The target is a bleomycin resistance protein from Microbacteriaceae: MTTPWRGSSAAILPVADLQRAVDFYRGIGFEAEIAAVGGYAFVEAGGIRFHLSETVGFDPFVHAAMVYLYVDDVDAVHAAIDLEDAASLIYAELVARRSRGESLARIRPVQDESWGMREFSFADPDNNLIRVGTPLAVS

The starting binder is a nanobody of 116 residues: QLQLVESGGGLVQAGGSMRLSCAASGTISSLPVGWHRQAPGKQRELVAKIIGDSTTYDDSVKGRFTISRDNTKNTVYLQMNSLKVEDTAVYYCAAFDFSERPKNYWGQGTQVTVSS

Computed backbone of the complex, before any changes:
Amino acid sequence: MTTPWRGSSAAILPVADLQRAVDFYRGIGFEAEIAAVGGYAFVEAGGIRFHLSETVGFDPFVHAAMVYLYVDDVDAVHAAIDLEDAASLIYAELVARRSRGESLARIRPVQDESWGMREFSFADPDNNLIRVGTPLAVS
Amino acid sequence: QLQLVESGGGLVQAGGSMRLSCAASGTISSLPVGWHRQAPGKQRELVAKIIGDSTTYDDSVKGRFTISRDNTKNTVYLQMNSLKVEDTAVYYCAAFDFSERPKNYWGQGTQVTVSS
């Protein structure tokens, strides 16, 4: 059966500060550009596309989104991201940063997961969780 | 492939008026359009935008500048009244195409110089 659902998709991640978010994604290897009329941005690298939407009243502990990105080389992607290790941040510090409007960006190490993926995750400045993985090799 | 060409800039005395035009090589009636400016040594800033029939202005120009669109001419205008020396900048129009490959289209800019 053929389906008319042929196309692509793009997540829309809410952010409090659009320029900060764009600068963050550029800093980790994405092309990113704010729409000429503001309020919205486009992020792209190697066929991965998603959007950023500047959201009034955004609370990163309530409204942040999650996406999963499939990549060819998860270790190379992880090595290209220079962020504070999430394990070194206690919850109280994250709450304090949220109170001050500061970036919540942080990263976890790459691991082989029981669901068959080699995977890591990072949070962007607005606490959106980006999971990144590739299938483990079949033995 | 959409091309934008600004015109209408030049030298004007403070308190004067000037109208900028942004002519498009194709239909821009359905596209969001913004006017930006860049003063020497400063970052480019959005000063006015039109999306459909909705217009929005930066606080620094509100009440003095008006953005409008003539769909029969594929042209967007910026009417600038009560000009101040701090309005001196290169003015750029830009259109945004929200399609499967979103893209900004920029003009080359037109110089506006406001003398005291």
């Amino acid at each position: 059966m053929t389906t008319p659902w042929r196309g692509s998709s793009a997540a829309i991640l809410p952010v409090a500060d659009l320029q900060r978010a764009v600068d963050f994604y550029r800093g980790i290897g994405f092309e990113a550009e704010i729409a000429a009329v503001g309020g919205y941005a486009f992020v792209e690298a190697g066929g991965i596309r998603f959007h950023l939407s500047e959201t009034v009243g955004f609370d990163p502990f309530v409204h942040a989104a999650m996406v999963y990105l499939y990549v060819d080389d998860v270790d190379a992607v992880h090595a290209a991201i220079d962020l504070e290790d999430a394990a070194s941040l206690i919850y109280a510090e994250l709450v304090a940063r949220r109170s001050r409007g500061e970036s919540l960006a942080r990263i976890r190490p790459v691991q082989d997961e029981s669901w068959g993926m080699r995977e890591f995750s990072f949070a962007d400045p607005d606490n959106n969780l980006i999971r990144v993985g590739t299938p483990l090799a079949v033995s | 492939q959409l091309q934008l060409v600004e015109s209408g800039g030049g030298l004007v005395q403070a308190g004067g008026s000037m109208r900028l035009s942004c002519a498009a090589s194709g239909t821009i009636s359905s596209l969001p359009v913004g006017w930006h400016r860049q003063a020497p040594g400063k970052q480019r800033e959005l000063v006015a935008k039109i999306i459909g029939d909705s217009t929005t202005y930066d606080d620094s120009v509100k009440g003095r500048f008006t953005i409008s669109r003539d769909n029969t001419k594929n042209t967007v205008y910026l009417q600038m009244n009560s000009l101040k020396v701090e309005d001196t900048a290169v003015y750029y129009c830009a259109a945004f195409d929200f399609s499967e490959r979103p893209k900004n289209y920029w003009g080359q800019g037109t110089q506006v110089t406001v003398s005291s």

The site on the target combines strand residues Glu33, Ile34, Tyr40, Phe42, Arg49 and His51 with a loop made of Ala35, Ala36, Val37 and Gly38. The binder's CDR3 loop meets the strands and the start of that loop, while CDR1, CDR2 and framework residues gather around target Ala36 and Val37. Numbering runs sequentially along each chain and follows no antibody scheme. Every edit is made in the binder.

All structures and outcomes here are computed, and none has been confirmed by experiment.

Step 1. In CDR3, Glu100 grazes target Arg49, and Lys103 has no steady contact. Arg101 forms a salt bridge with target Glu44 but also lies against the like-charged Arg49. Will arginine in place of Glu100, asparagine in place of Arg101 and arginine in place of Lys103 let the binder engage the target more strongly?

Result: Yes, predicted binding is stronger, and all three edits carry forward. Asn101 hydrogen-bonds to target Arg49, Arg100 brushes target Arg6, Gly7, Ser8 and Arg49, and Arg103 grazes target Phe42. Trading charge repulsion for a hydrogen bond may outweigh the lost salt bridge, though no single edit can be credited.

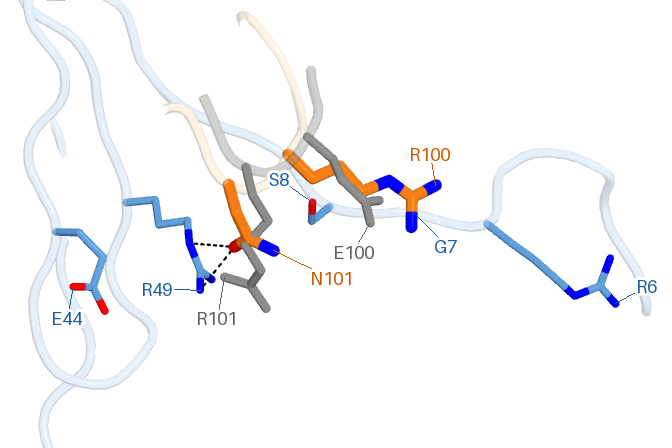
Arginine in place of Glu100 and asparagine in place of Arg101, with old side chains gray, new ones orange, and target Arg6, Gly7, Ser8, Glu44 and Arg49 blue. Each close-up shows one of several predicted models, with close polar atoms joined by dashes; some don't hold up in repeat predictions, and the text doesn't count them.

Step 2. Ala94 in CDR3 just reaches target Ala36. Asn104, in the same loop, hydrogen-bonds to target Glu33 and the backbone of Ile34 and Ala36, and rests against Ala35, Ala36 and Phe42. Do tryptophan in place of Ala94 and valine in place of Asn104 undermine what the best design so far does well?

Result: Yes, predicted binding suffers badly, and the edits are dropped. No reliable pose emerges. Valine's side chain cannot form hydrogen bonds and tryptophan may crowd the target's loop, so either could be responsible.

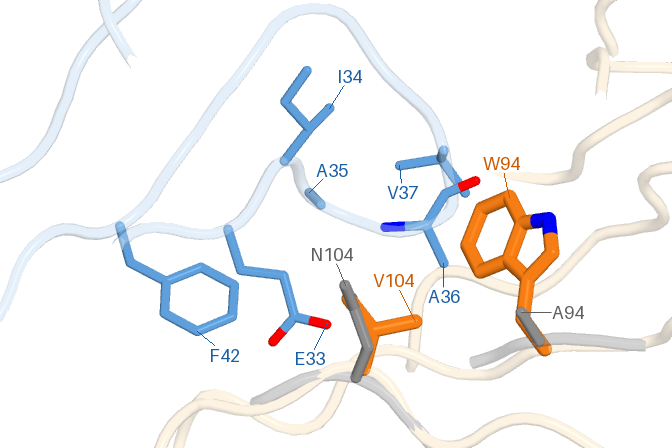
Valine in place of Asn104 and tryptophan in place of Ala94, overlaid on the earlier pose beside target Glu33 to Val37 and Phe42.

Step 3. Gly34 in CDR1 grazes target Val37, Ile51 in CDR2 rests against that valine, and Asn101 hydrogen-bonds to target Arg49. Do aspartate in place of Gly34, leucine in place of Ile51 and methionine in place of Asn101 leave binding unchanged?

Result: No, modelled binding falls sharply, and the edits are discarded. The binder cannot be placed with confidence. A charge beside the target's nonpolar Val37 and the loss of a polar partner for its Arg49 are both plausible costs.

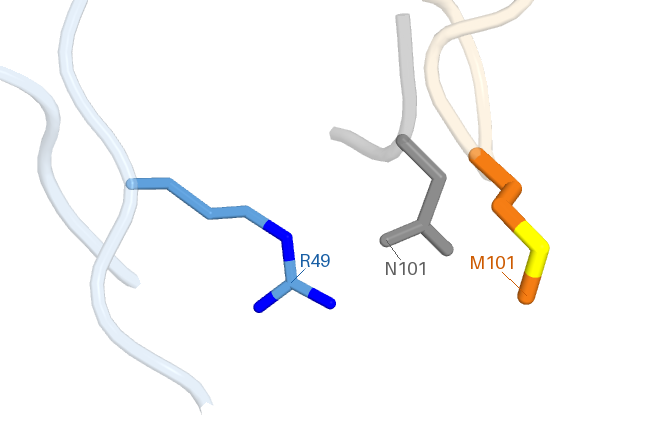
Methionine in place of Asn101, overlaid on the earlier pose beside target Arg49.

Step 4. Asn104 ties CDR3 to target Glu33 and the backbone of Ile34 and Ala36. Will tryptophan in place of Asn104 let the binder engage the target more strongly?

Result: No, it is predicted to engage far less strongly, so Asn104 stays. There is no dependable pose to inspect, but this edit stands alone. A compact amide can both donate and accept hydrogen bonds, a pattern that neither this bulky ring nor the earlier valine is likely to reproduce.

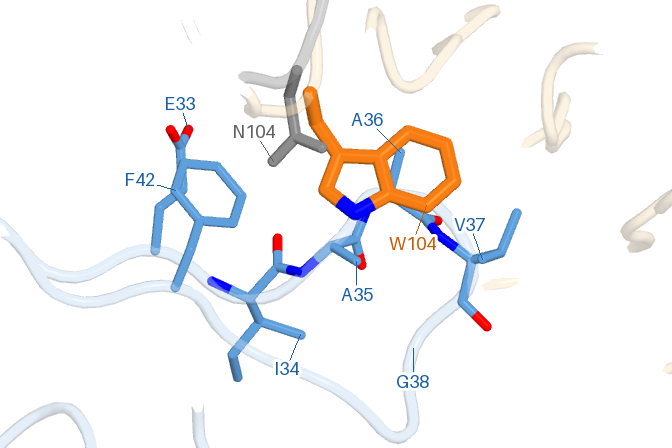
Tryptophan in place of Asn104, overlaid on the earlier pose beside target Glu33 to Gly38 and Phe42.

Step 5. Gly34 lightly touches target Val37, and Pro102 in CDR3 sits against target Phe42. Do tyrosine in place of Gly34 and leucine in place of Pro102 undermine the best design so far?

Result: Yes, computed binding is much weaker, and neither edit is kept. The prediction settles on no clear arrangement. Tyrosine may need more room than glycine leaves, but its effect cannot be separated from that of leucine.

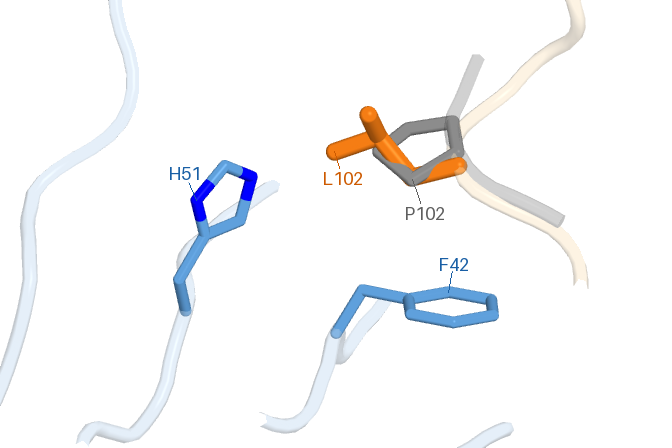
Leucine in place of Pro102, overlaid on the earlier pose beside target Phe42 and His51.

Step 6. Pro32 in CDR1 lies against target Val37. Does valine in place of Pro32 leave binding unchanged?

Result: No, predicted binding drops steeply, so Pro32 stays. No trustworthy pose remains. Since valine is also small and nonpolar, proline probably offers more than a greasy surface: its ring restricts the backbone and may hold CDR1 in shape.

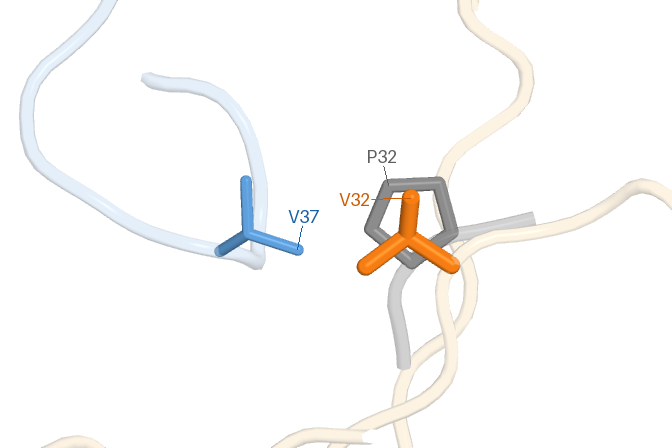
Valine in place of Pro32, with target Val37.

Step 7. Phe96 in CDR3 contacts target Ala35, Tyr40 and Phe42, while Arg103 only brushes Phe42. Will leucine in place of both Phe96 and Arg103 let the binder engage the target more strongly?

Result: No, it is expected to engage less strongly, and the edits are set aside. Leu96 keeps target Ala35 and Phe42 but loses Tyr40, and Leu103 still only brushes Phe42. A broad aromatic ring may cover this nonpolar patch better, although removing the charge at binder position 103 could also matter.

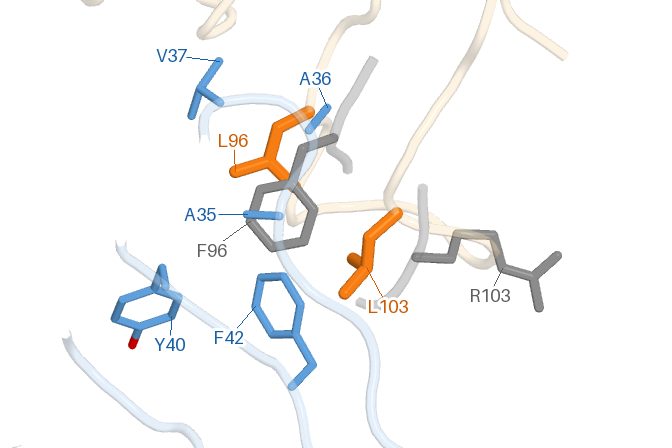
Leucine in place of both Phe96 and Arg103, with target Ala35, Ala36, Val37, Tyr40 and Phe42.

Step 8. Neither Thr56 in CDR2 nor Ser99 in CDR3 has a lasting contact with the target. Do serine in place of Thr56 and glycine in place of Ser99 undermine what the best design so far does well?

Result: No, they build on it, improving predicted binding, and both carry forward. Neither new residue touches the target steadily, so the contacts do not explain the gain.

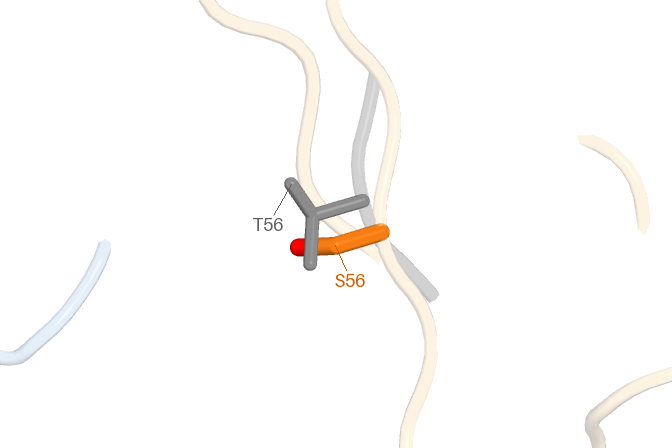
Serine in place of Thr56, with no target residue near enough to draw.

Step 9. Lys49 in CDR2 lies against target Val37 and hydrogen-bonds to its backbone. Phe96 covers target Ala35 and Phe42, and Asn104 bonds to target Glu33, Ile34 and Ala36. Do glycine in place of Lys49, asparagine in place of Phe96 and aspartate in place of Asn104 leave binding unchanged?

Result: No, computed binding goes far down, and all three are dropped. The binder has no reliable placement. The likely cause is that several anchors change together: the lysine side chain and the aromatic ring vanish, and a negative charge arrives where asparagine meets target Glu33.

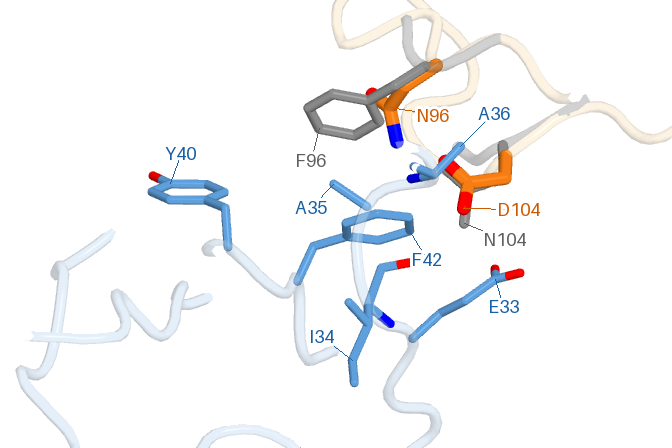
Aspartate in place of Asn104 and asparagine in place of Phe96, overlaid on the earlier pose beside target Glu33 to Ala36, Tyr40 and Phe42.

Step 10. Val33 in CDR1 grazes target Val37, and Phe96 rests on target Ala35 and Phe42. Will isoleucine in place of Val33 and tyrosine in place of Phe96 let the binder engage the target more strongly?

Result: No, modelled binding is weaker, and neither edit is kept. Both new residues touch the same partners as before, leaving the decline unexplained by contacts. Tyrosine's hydroxyl may suit the nonpolar patch poorly, or isoleucine may disturb CDR1.

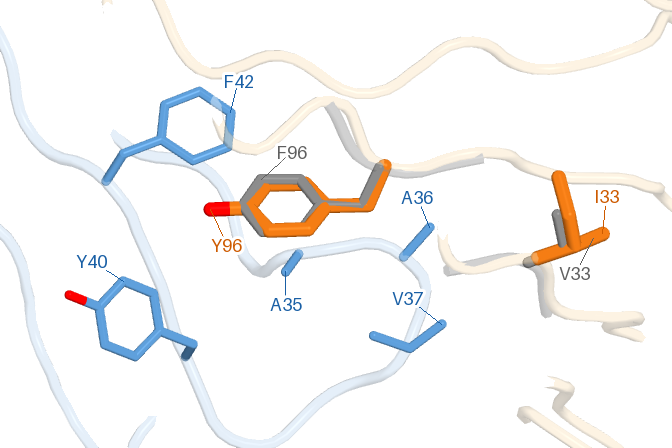
Tyrosine in place of Phe96 and isoleucine in place of Val33, with target Ala35, Ala36, Val37, Tyr40 and Phe42.

Step 11. Lys49 holds target Val37 through packing and a backbone hydrogen bond. Arg100 now skims target Gly7 and Arg49, and Asn101 only just reaches that arginine. Do leucine in place of Lys49, alanine in place of Arg100 and glutamate in place of Asn101 undermine the best design so far?

Result: Yes, predicted binding is far poorer, and the edits are discarded. No convincing pose is found. Glutamate could in principle pair with target Arg49, but any such benefit may be outweighed by losing lysine's hydrogen bond or by the shift toward negative charge.

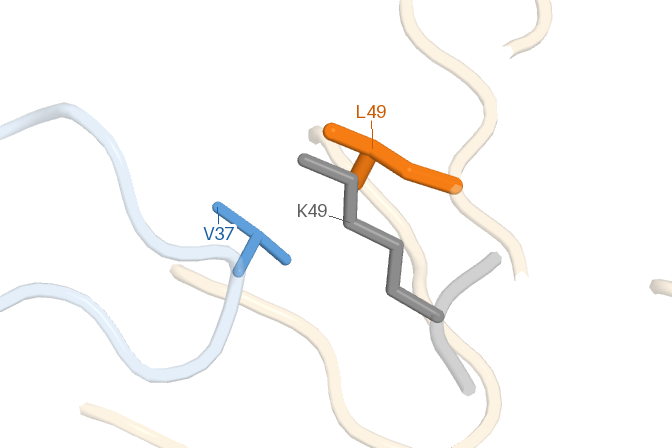
Leucine in place of Lys49, with target Val37.

Step 12. Gly34 sits just within reach of target Val37, and Lys49 bonds to that residue's backbone. Do arginine in place of Gly34 and tryptophan in place of Lys49 leave binding unchanged?

Result: No, expected binding falls a long way, and neither edit stays. The pose is too uncertain to read. Two large side chains may fill the space that the target's loop occupies.

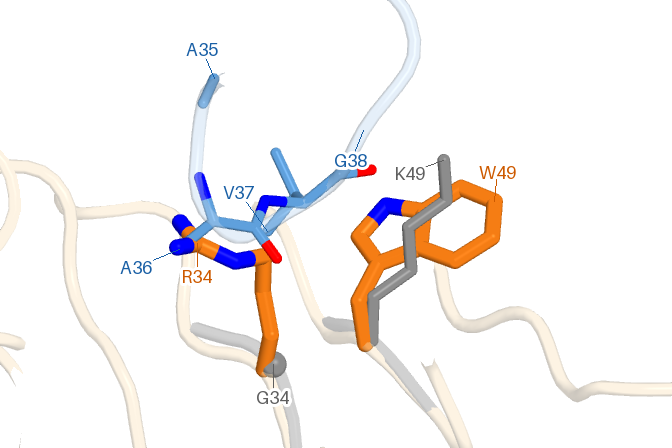
Tryptophan in place of Lys49 and arginine in place of Gly34, overlaid on the earlier pose beside target Ala35 to Gly38.

Step 13. Pro32 rests against target Val37, which Gly34 and Ile51 now both touch only lightly. Will tyrosine in place of Pro32, with leucine in place of both Gly34 and Ile51, let the binder engage the target more strongly?

Result: No, it is predicted to engage far less strongly, and the edits are dropped. Binder Tyr32, Leu34 and Phe96 all contact target Val37, and Leu34 also meets target Ala36. However, binder Leu46, Lys49 and Leu51 no longer hold Val37, and lysine's hydrogen bond goes too. The added bulk seems to displace the target's loop, so new contacts come at the expense of established ones.

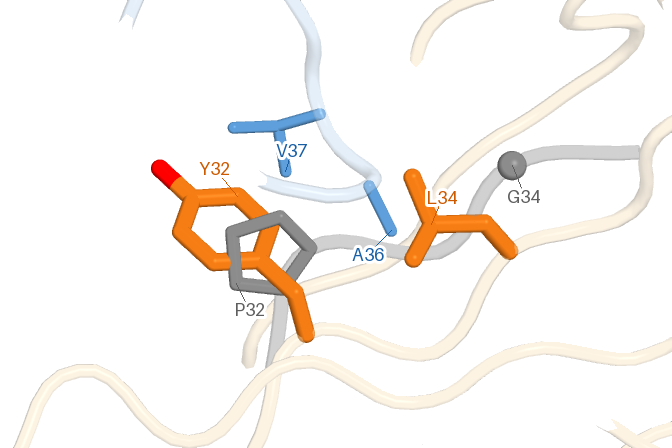
Leucine in place of Gly34 and tyrosine in place of Pro32, with target Ala36 and Val37.

Step 14. Val33 and Gly34 graze target Val37, while Phe96 lies on target Ala35 and Phe42. Do leucine in place of Val33, valine in place of Gly34 and tyrosine in place of Phe96 undermine the best design so far?

Result: Yes, modelled binding weakens greatly, and none is kept. Val34 presses on target Ala36 and Val37, Tyr96 adds a contact with Val37, and binder Trp106 reaches Ala36. Meanwhile, binder Leu33 and Leu46 lose touch with Val37. As in the previous step, a side chain at binder position 34 accompanies the loss of the Leu46 contact, suggesting that glycine leaves needed space.

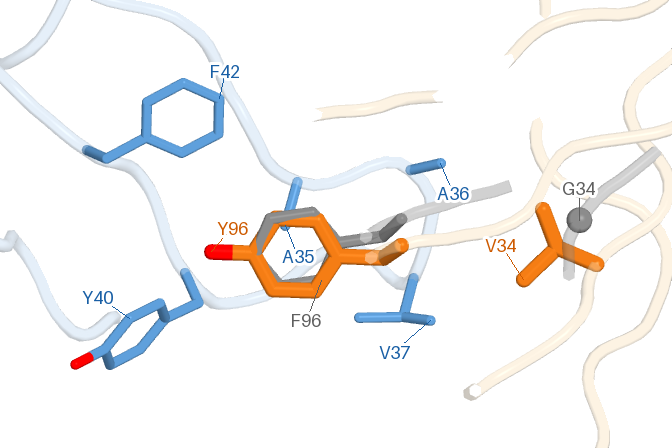
Tyrosine in place of Phe96 and valine in place of Gly34, with target Ala35, Ala36, Val37, Tyr40 and Phe42.

Step 15. Pro102 in CDR3 leans on target Phe42. Does valine in place of Pro102 leave binding unchanged?

Result: No, predicted binding goes up, and the edit carries forward. Val102 keeps the contact with target Phe42, binder Asn104 now rests on that ring too, and framework Trp106 gains a hydrogen bond to target Glu33. Releasing proline's backbone constraint may let neighbouring residues settle closer while preserving a small nonpolar contact.

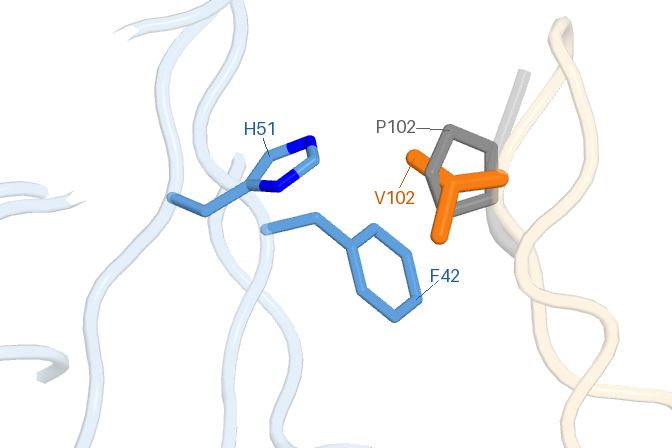
Valine in place of Pro102, with target Phe42 and His51.

Step 16. Val33 brushes target Val37, and Gly34 brushes target Ala36 and Val37. Asn104 hydrogen-bonds to target Glu33, Ile34 and Ala36 and also contacts Ala35 and Phe42. Will glutamine in place of both Val33 and Gly34, with aspartate in place of Asn104, let the binder engage the target more strongly?

Result: No, computed binding is far weaker, and the edits are set aside. No dependable pose appears. Aspartate has asparagine's shape but lacks its side-chain hydrogen-bond donor and may repel target Glu33. The glutamines could add crowding near target Val37.

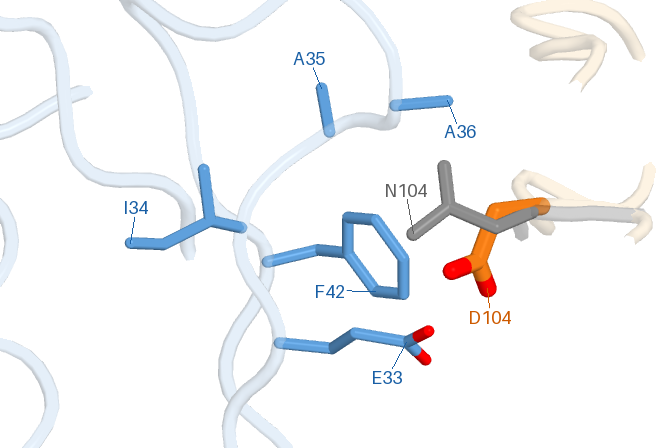
Aspartate in place of Asn104, overlaid on the earlier pose beside target Glu33 to Ala36 and Phe42.

The best design overall is the one from step 15: QLQLVESGGGLVQAGGSMRLSCAASGTISSLPVGWHRQAPGKQRELVAKIIGDSTSYDDSVKGRFTISRDNTKNTVYLQMNSLKVEDTAVYYCAAFDFGRNVRNYWGQGTQVTVSS

It combines the edits of steps 1, 8 and 15, giving Ser56, Gly99, Arg100, Asn101, Val102 and Arg103. Its predicted binding is far better than that of the starting design, and confidence in the modelled interface is moderate.

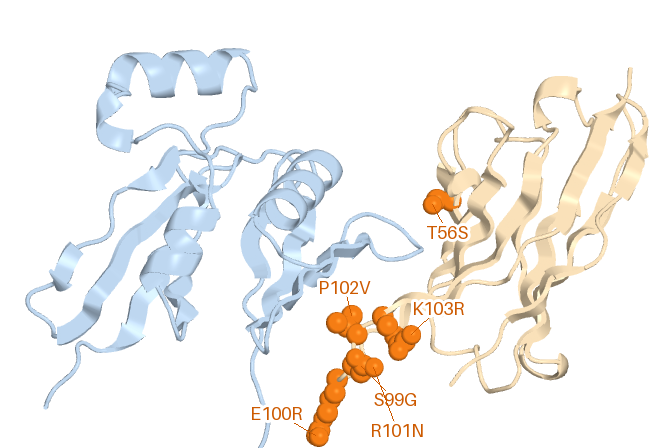
The whole final complex, with the target pale blue, the binder pale orange and the side chains that differ from the start as orange spheres.

Against this target, the predictions favor a binder that cradles the loop around Val37 and hydrogen-bonds to its backbone. Binder Pro32, Leu46 and Ile51 supply the nonpolar lining, His36 and Lys49 supply the hydrogen bonds, and Gly34 appears to leave room. Every variant replacing Gly34 or Lys49 fares far worse, although neither is ever changed alone.

Along the strands, the predictions favor a small neutral amide at binder position 104, facing target Glu33 and the nearby backbone, with binder Trp106 as a second partner for Glu33. They favor phenylalanine at binder position 96 and valine over proline at 102, both against target Phe42. Binder Phe98 covers target Tyr40 and His51 but is never varied, and a neutral polar residue at binder position 101 seems to suit target Arg49.

The changes to avoid, as far as these predictions go, are replacing binder Pro32 or Asn104, each very costly on its own, and probably adding bulk around target Val37 or placing like charges beside target Glu33 and Arg49.